User: Which surface of the target, small ribosomal subunit protein bS6m from Phaeosphaeria nodorum, does this minibinder cover?

Target: MLYEMIGVVRPGRLSEVKEIAKTAGNIILSQQGVVRGYSNWGTFLLPKPAKKLQSTHHYGHHFIMRFDASARAQHALRRTMSLDPRLIRYSVVKMGEKFEHIKDVPGVAKFR

Starting binder: MSLEEARKKIRKLYDEFKKNKNPGKKDYKKLYKAFKKLAKKALKDNGFEEDEGNSEDDSAELLMLLLFPDFLKITQKIGQ

This is the structural model for those sequences.
């Protein structure tokens, strides 16, 4: 099943974004899923400030992971992502068999 | 409303918005609210699993970005 995860990471340290993205991908791979790719959108102003724990954030580093996984695998991903204090917001969306325009979403930047 | 329908409506709204040659901050905020409303309806209509720690508003904003990534450019205009 095709999913997309969007993560909004606290800004300031690119290593945190890379680590979170690597952890997310490793969870999918460990559950015999496939990571199709990442998009690194970068740091952008949030439409409204977002509170995580006791910190309010006005900016967030946005990244996308596109993947194929079982429902169990994507639940495992959600569980780990919900526990990371560096991740301001995230969402996992089933894009799957009924959303044919996934390629129209520009995932432009390669992440090194 | 399906994800595909929501995406098509978002694109239509953006195409109409682009006809405004001199949009201001209020115009961008109006567009943002319209996008969010569509995303909220799509979330509700598709029975998506809730993301732990997100409000419905938070999840709608993230879906909006997945459906229309150029919204990040709109966000910058709202914040200026």
């Amino acid at each position: 099943m095709l999913y997309e995860m969007i993560g909004v990471v606290r800004p300031g340290r690119l290593s945190e974004v890379k680590e979170i993205a690597k952890t997310a991908g490793n969870i999918i791979l460990s559950q015999q899923g496939v990571v199709r790719g990442y998009s690194n959108w970068g740091t952008f102003l949030l439409p409204k400030p977002a509170k995580k724990l006791q910190s309010t954030h006005h900016y967030g580093h946005h990244f996308i992971m596109r993947f194929d996984a079982s429902a169990r695998a994507q639940h495992a991903l959600r569980r780990t992502m919900s526990l990371d204090p560096r991740l301001i917001r995230y969402s996992v969306v089933k894009m799957g068999e009924k959303f044919e325009h996934i390629k129209d979403v520009p995932g432009v930047a390669k992440f090194r | 409303m399906s994800l595909e329908e929501a995406r098509k409506k978002i694109r239509k709204l953006y195409d109409e918005f682009k006809k405004n040659k001199n949009p201001g901050k209020k115009d961008y905020k109006k567009l943002y609210k319209a996008f969010k409303k569509l995303a909220k309806k799509a979330l509700k209509d598709n029975g998506f699993e809730e993301d732990e720690g997100n409000s419905e508003d938070d999840s709608a904003e993230l879906l909006m970005l997945l459906l229309f990534p150029d919204f990040l450019k709109i966000t910058q205009k709202i914040g200026q």

Model: It covers a largely hydrophobic face of the target's strands, including Ile6, Trp41 and Val93, along with loops around Pro47 and Phe99. Acidic binder residues meet the target's Lys48, Arg78 and Arg89. All structures and binding outcomes here are computed, not measured.

User: With the starting binder as the reference, what do the swaps L3D, Y32I and T75L do?

Model: They are predicted to impair binding severely. In the reference, binder Leu3 in helix 1 rests against target Met95 and Phe99, while binder Tyr32 and Thr75 meet target Pro47. The candidate cannot be placed reliably. A charge beside hydrophobic residues may be costly, but no swap is isolated.

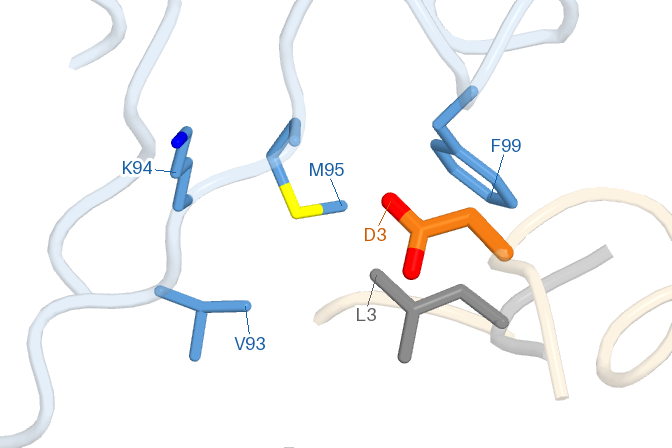
L3D, overlaid on the reference pose near target Met95 and Phe99, with the old side chain gray, the new one orange and target residues blue. The close-ups each come from a single predicted structure, whose polar contacts are dashed; the description keeps to bonds found in a majority of the models.

User: What about E49D, D58H, L62I and L72M?

Model: Predicted affinity decreases sharply, with no dependable binding arrangement. Histidine replaces the acid that pairs with target Arg89, and aspartate shortens the one reaching target Arg78. The leucine swaps reshape side chains that cover target Ile6 and Trp41, so both charge pairing and fit may suffer.

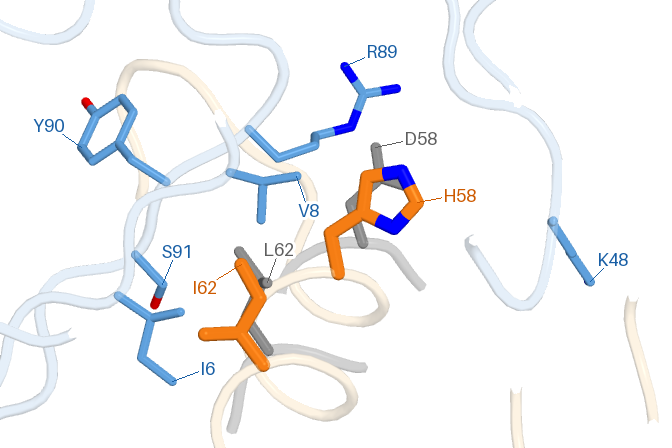
L62I and D58H near target Ile6, Arg89 and Tyr90.

User: And D51E in the loop before helix 3, with G79V in helix 4?

Model: Predicted affinity is essentially unchanged, so the reference stays. Binder Glu51 keeps the salt bridge to target Arg78, and the valine adds packing against target Leu45 and Pro47. Lost contacts with target Ser82 and Leu46 may offset that gain.

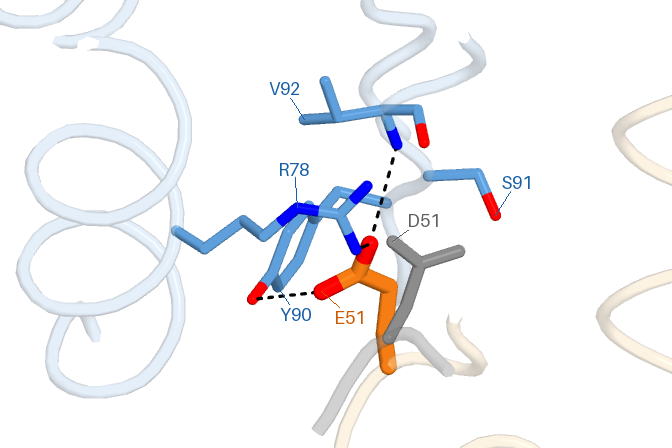
D51E beside target Arg78, Tyr90, Ser91 and Val92.

User: How do L3F, E4N, E61N and L63A fare?

Model: This candidate is a much poorer predicted binder, and its position is uncertain. Both glutamates only graze the target in the reference. Likelier causes are the added bulk beside target Met95 and Phe99, or shrinking the helix 3 leucine that covers target Val93.

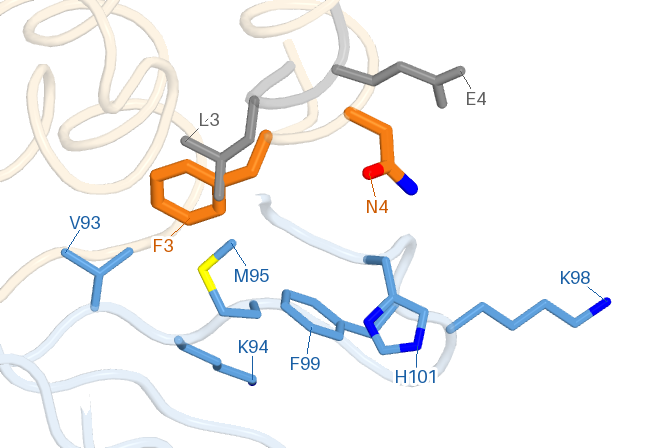
L3F and E4N near target Met95, Lys98 and Phe99.

User: What happens with L3M and P69F?

Model: By the model, the candidate is far less likely to bind. Binder Pro69, early in helix 4, normally nestles against target Trp41 and Val105. Phenylalanine may crowd that spot, though without a trustworthy complex, the methionine near target Met95 cannot be excluded.

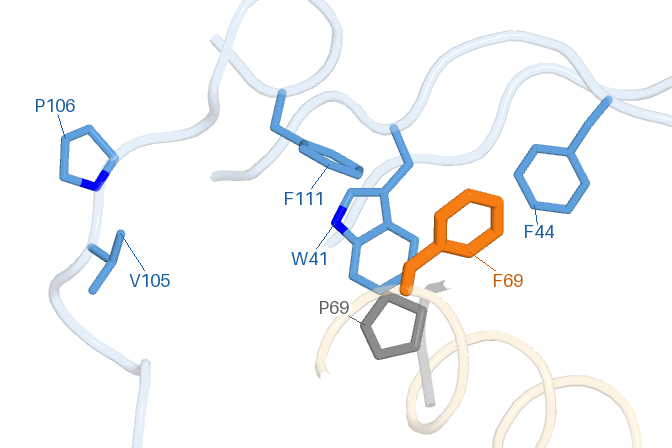
P69F near target Trp41, Phe44 and Val105.

User: What of D57E, L63I and L65K, all in helix 3?

Model: Predicted affinity decreases steeply, and no clear placement emerges. The original residues meet target Lys48, Val93 and Ile6, respectively. Burying lysine against that isoleucine would strip water from a charged group, a plausible contributor.

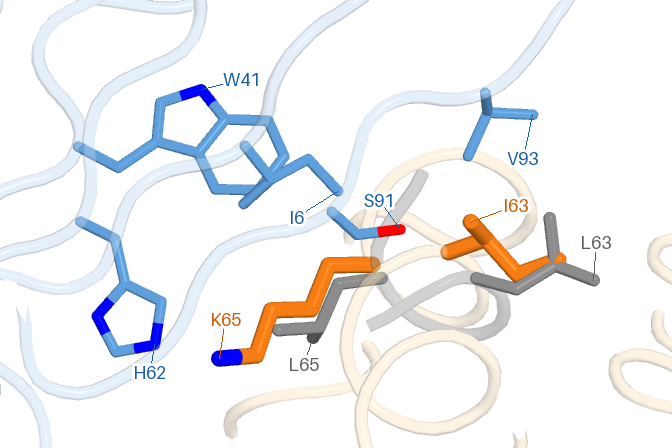
L65K and L63I near target Ile6, Trp41 and Val93.

User: And R11H, E49D, E50H and E61D?

Model: The candidate is about as likely to bind, by the model, and is not kept. The shorter binder Asp49 loses hydrogen bonds to target Gln74 and His75 and the salt bridge to target Arg78. Perhaps in compensation, binder Asp61 settles against target Pro47, and binder Asp58 pairs with target Lys48.

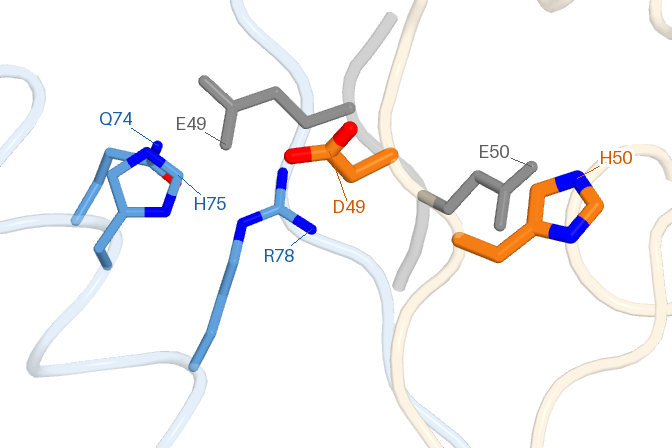
E49D and E50H near target Gln74, His75 and Arg78.

User: What do E52P, D57E, L66I and T75I do?

Model: They are predicted to improve binding, making this candidate the reference. In helix 3, Ile66 keeps target Ile6 and Val93 and trades target Ile64 for Met95. Binder Ile75 and Gln76 now lie against target Leu45. This packing may outweigh the lost hydrogen bonds to target Ser82 and Tyr90 and salt bridge to target Lys48, but the credit belongs to the set.

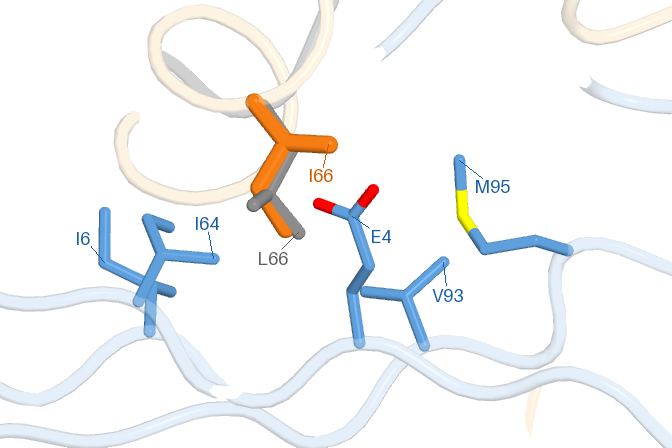
L66I among target Ile6, Ile64, Val93 and Met95.

User: From there, how about E4Q, P52I and I75L?

Model: The result is a far poorer predicted binder. Binder position 4 lets go of target Phe99, and Ile52 in the loop only brushes the surface. Binder Leu75 still reaches target Pro47, but it and Gln76 lose target Leu45, suggesting that side-chain branching may matter there.

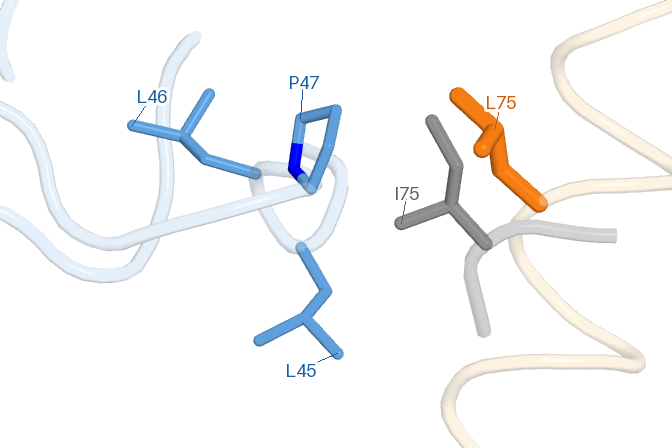
I75L beside target Leu45, Leu46 and Pro47.

User: And E4M, F48M and E61K?

Model: These are predicted to impair binding greatly. Binder Met48 and Lys61 preserve contact with target Val93 and Pro47, respectively, but binder Met4 loses target Phe99. Binder Asp51 also loses its hydrogen bond to the backbone of target Val92, so the damage may be dispersed.

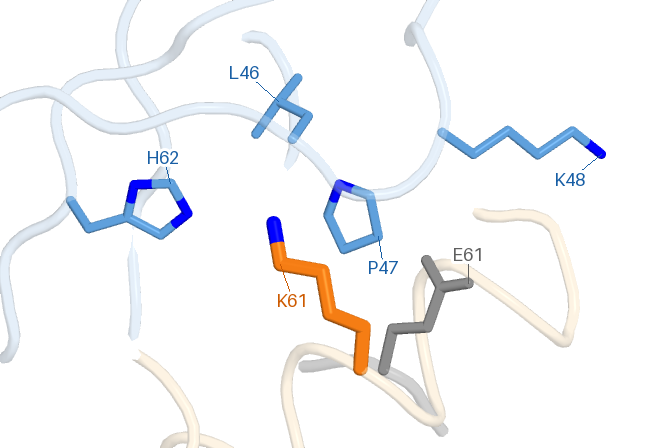
E61K near target Pro47, Lys48 and His62.

User: What comes of D58E, E61A and D70E?

Model: Predicted affinity increases, and all three swaps enter the reference. In helix 3, the longer Glu58 maintains the salt bridge to target Arg89, while Ala61 eases away from target Pro47. Binder Glu70 has no stable partner. New contacts may help: binder Asn54 hydrogen-bonds to target Ser91, and binder Gln76 meets target Phe44.

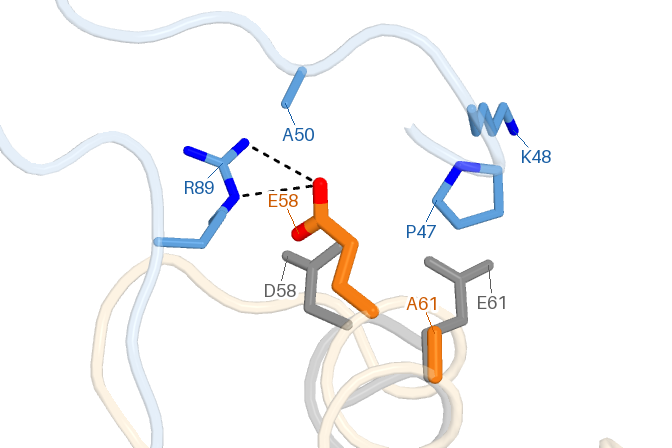
D58E and E61A near target Pro47, Lys48 and Arg89.

User: How does I66R with E70V fare?

Model: It is much less likely to bind, by the model, and has no reliable placement. Binder Ile66 sits among target Ile6, Val93 and Met95, an unpromising environment for a long, charged arginine. Position 70 makes no lasting contact, although valine could destabilize its helix.

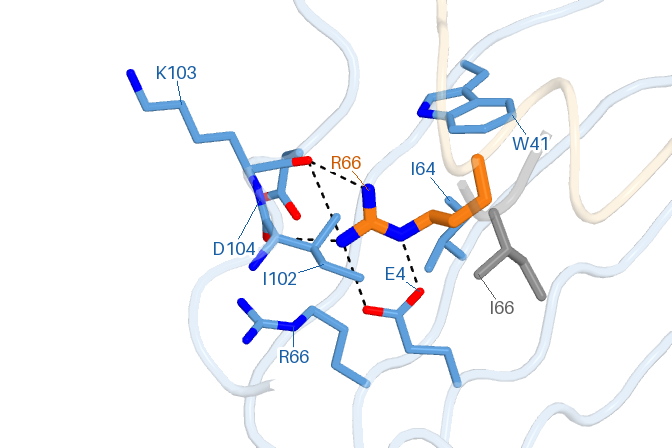
Binder swap I66R near target Glu4, Trp41 and Ile64.

User: What about S2T, I78A and G79K?

Model: This is a better predicted binder and becomes the reference. Where glycine only skims target Leu45, Lys79 in helix 4 lies along target Leu45 and Pro47 and hydrogen-bonds to the proline's backbone. Lysine's hydrocarbon stem and polar tip suit both roles. The other swaps lack steady contacts but could contribute indirectly.

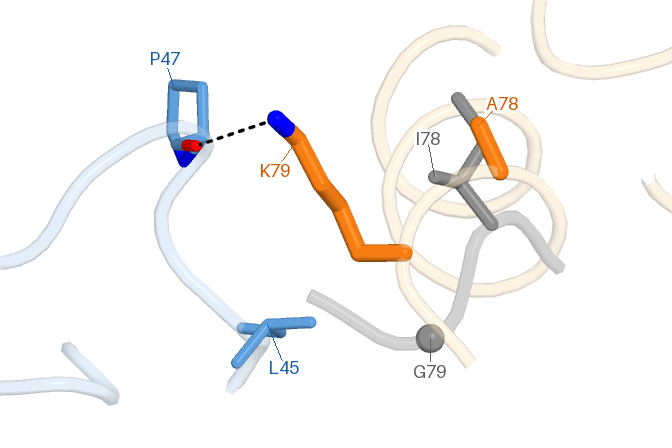
G79K and I78A with target Leu45 and Pro47.

User: And F48V, L65F and K79P?

Model: Predicted affinity decreases greatly. Binder Phe65 reaches further, to target His62 and Ile64, but the binder shifts and its Asp51 loses target Arg78 and Ser91. Proline, which tends to disrupt helices, also gives up the lysine's contacts. Extra local packing may come at the expense of overall fit.

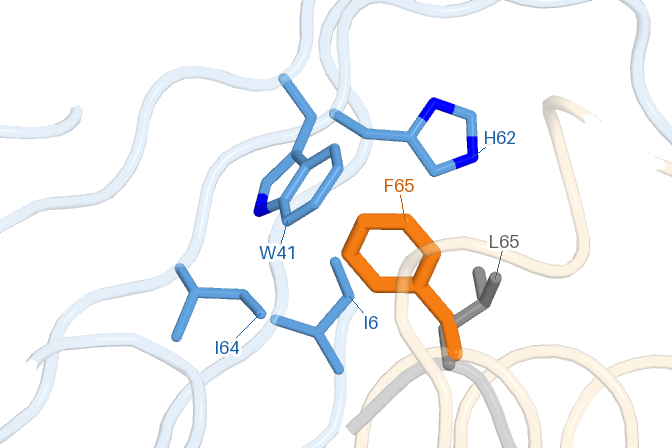
L65F among target Ile6, Trp41, His62 and Ile64.

User: What do N54F and L62M do?

Model: They are predicted to impair binding strongly. Binder Met62 adds packing with target Val8 and Arg89, but phenylalanine cannot reproduce the loop asparagine's hydrogen bonds to target Tyr90 and Ser91. Binder Asp51 also loses its bonds to target Arg78 and Ser91, suggesting that hydrophobic contact cannot replace this polar network.

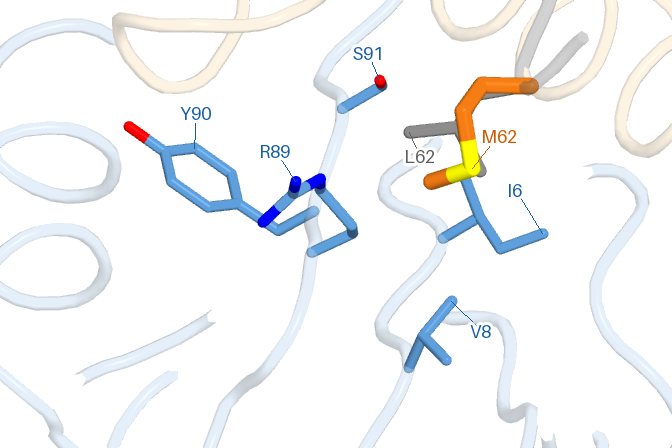
L62M near target Ile6, Val8, Arg89 and Tyr90.

User: How about E49Y, S59E and P69Q?

Model: A much poorer predicted binder results, with no settled orientation. Tyrosine removes an acid paired with target Arg78, glutamate adds charge near target Ser91, and glutamine replaces the proline against target Trw41 and Ile102. Any of these could contribute.

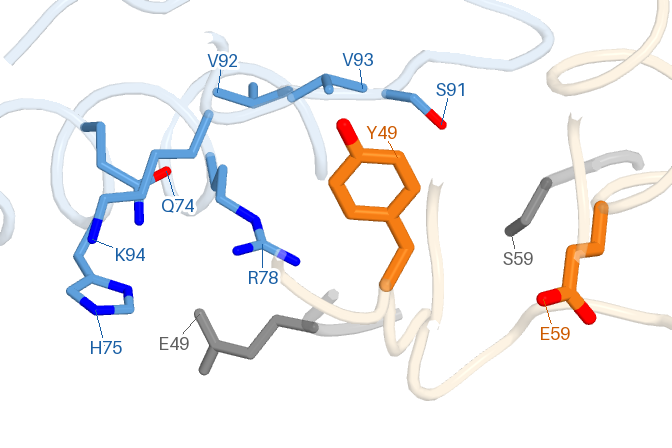
E49Y and S59E, overlaid on the reference pose near target His75, Arg78 and Ser91.

User: And L67Q with L72E?

Model: By the model, this candidate is far less likely to bind, and its docking is unresolved. In the reference, binder Leu67 covers target Phe99, and binder Leu72 meets target Trp41, Phe44, His62 and Val105. Polar replacements probably suit these largely nonpolar patches poorly.

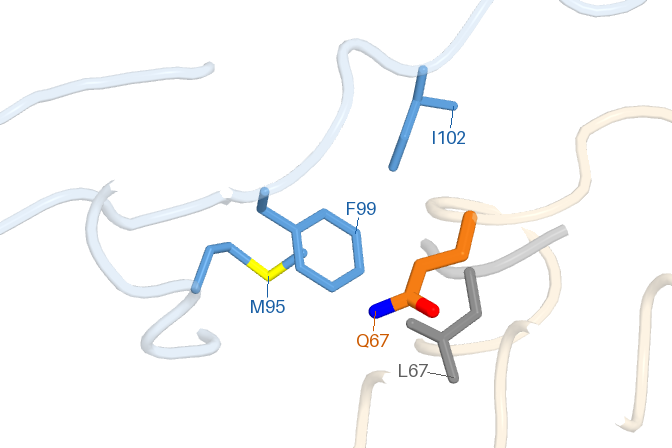
L67Q, overlaid on the reference pose near target Met95, Phe99 and Ile102.

User: What happens with L3Y, L63M, I66L and P69K?

Model: Predicted affinity decreases drastically, leaving no credible complex. These positions normally cover target Met95, Val93, Ile6 and Trp41. The starting binder accommodates Leu66, so suspicion falls more on the others, including a lysine replacing the compact proline beside the tryptophan.

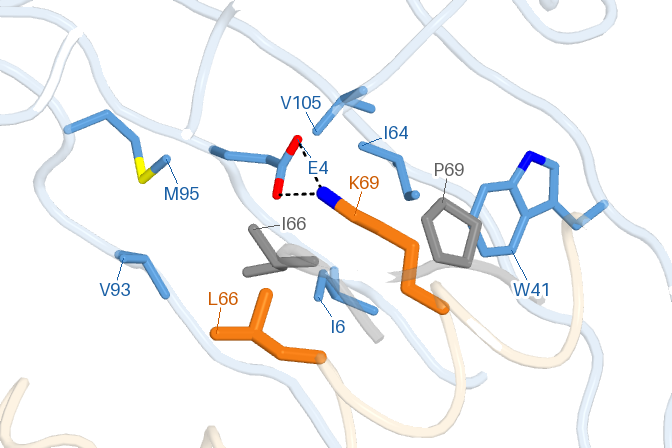
I66L and P69K near target Ile6, Trp41, Val93 and Met95.

User: What about I10A in helix 1 and G24S in a loop?

Model: They are predicted to improve binding and are carried forward. Neither position contacts the target steadily, before or after, so direct contacts do not explain the gain. Elsewhere, binder Arg7 reaches target Glu100 and binder Glu57 forms a salt bridge with target Lys48, possibly through a subtle adjustment of the fold.

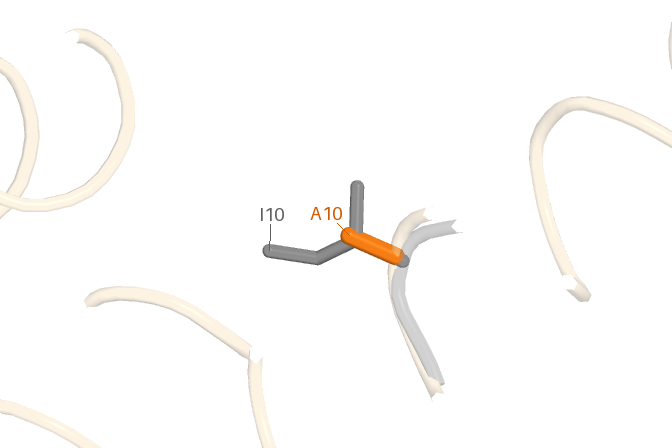
I10A, with no target residue close enough to be drawn.

User: Which design is best overall?

Model: The current reference, a far better predicted binder than the start, with a confidently modelled interface. It carries S2T, I10A, G24S, E52P, D57E, D58E, E61A, L66I, D70E, T75I, I78A and G79K.

Final binder: MTLEEARKKARKLYDEFKKNKNPSKKDYKKLYKAFKKLAKKALKDNGFEEDPGNSEEESAALLMLILFPEFLKIIQKAKQ

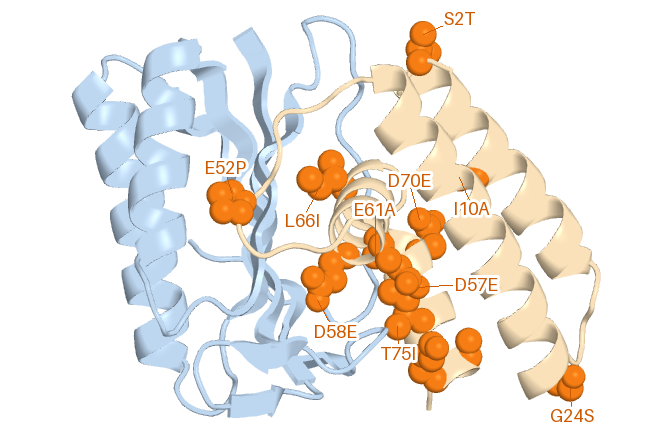
The final complex, with the target pale blue, the binder pale orange and side chains that differ from the start as orange spheres.

User: What does this target want from a binder?

Model: The predictions favor a closely fitted hydrophobic core: binder Leu62, Leu63, Leu65 and Ile66 over target Ile6 and Val93, with binder Phe48 alongside. Binder Pro69 and Leu72 cover target Trp41 and Phe44, while binder Leu3 and Leu67 cover target Phe99. Around target Pro47, they favor binder Ile75 and Lys79.

They also favor acids at binder positions 51, 57 and 58, facing target Arg78, Lys48 and Arg89, respectively, and hydrogen bonds from binder Asn54 to target Tyr90 and Ser91. They disfavor candidates that put charge or extra bulk into the core, replace binder Pro69, or break the link between binder Asp51 and target Arg78. Because the swaps come in groups, each preference at a single position remains an inference.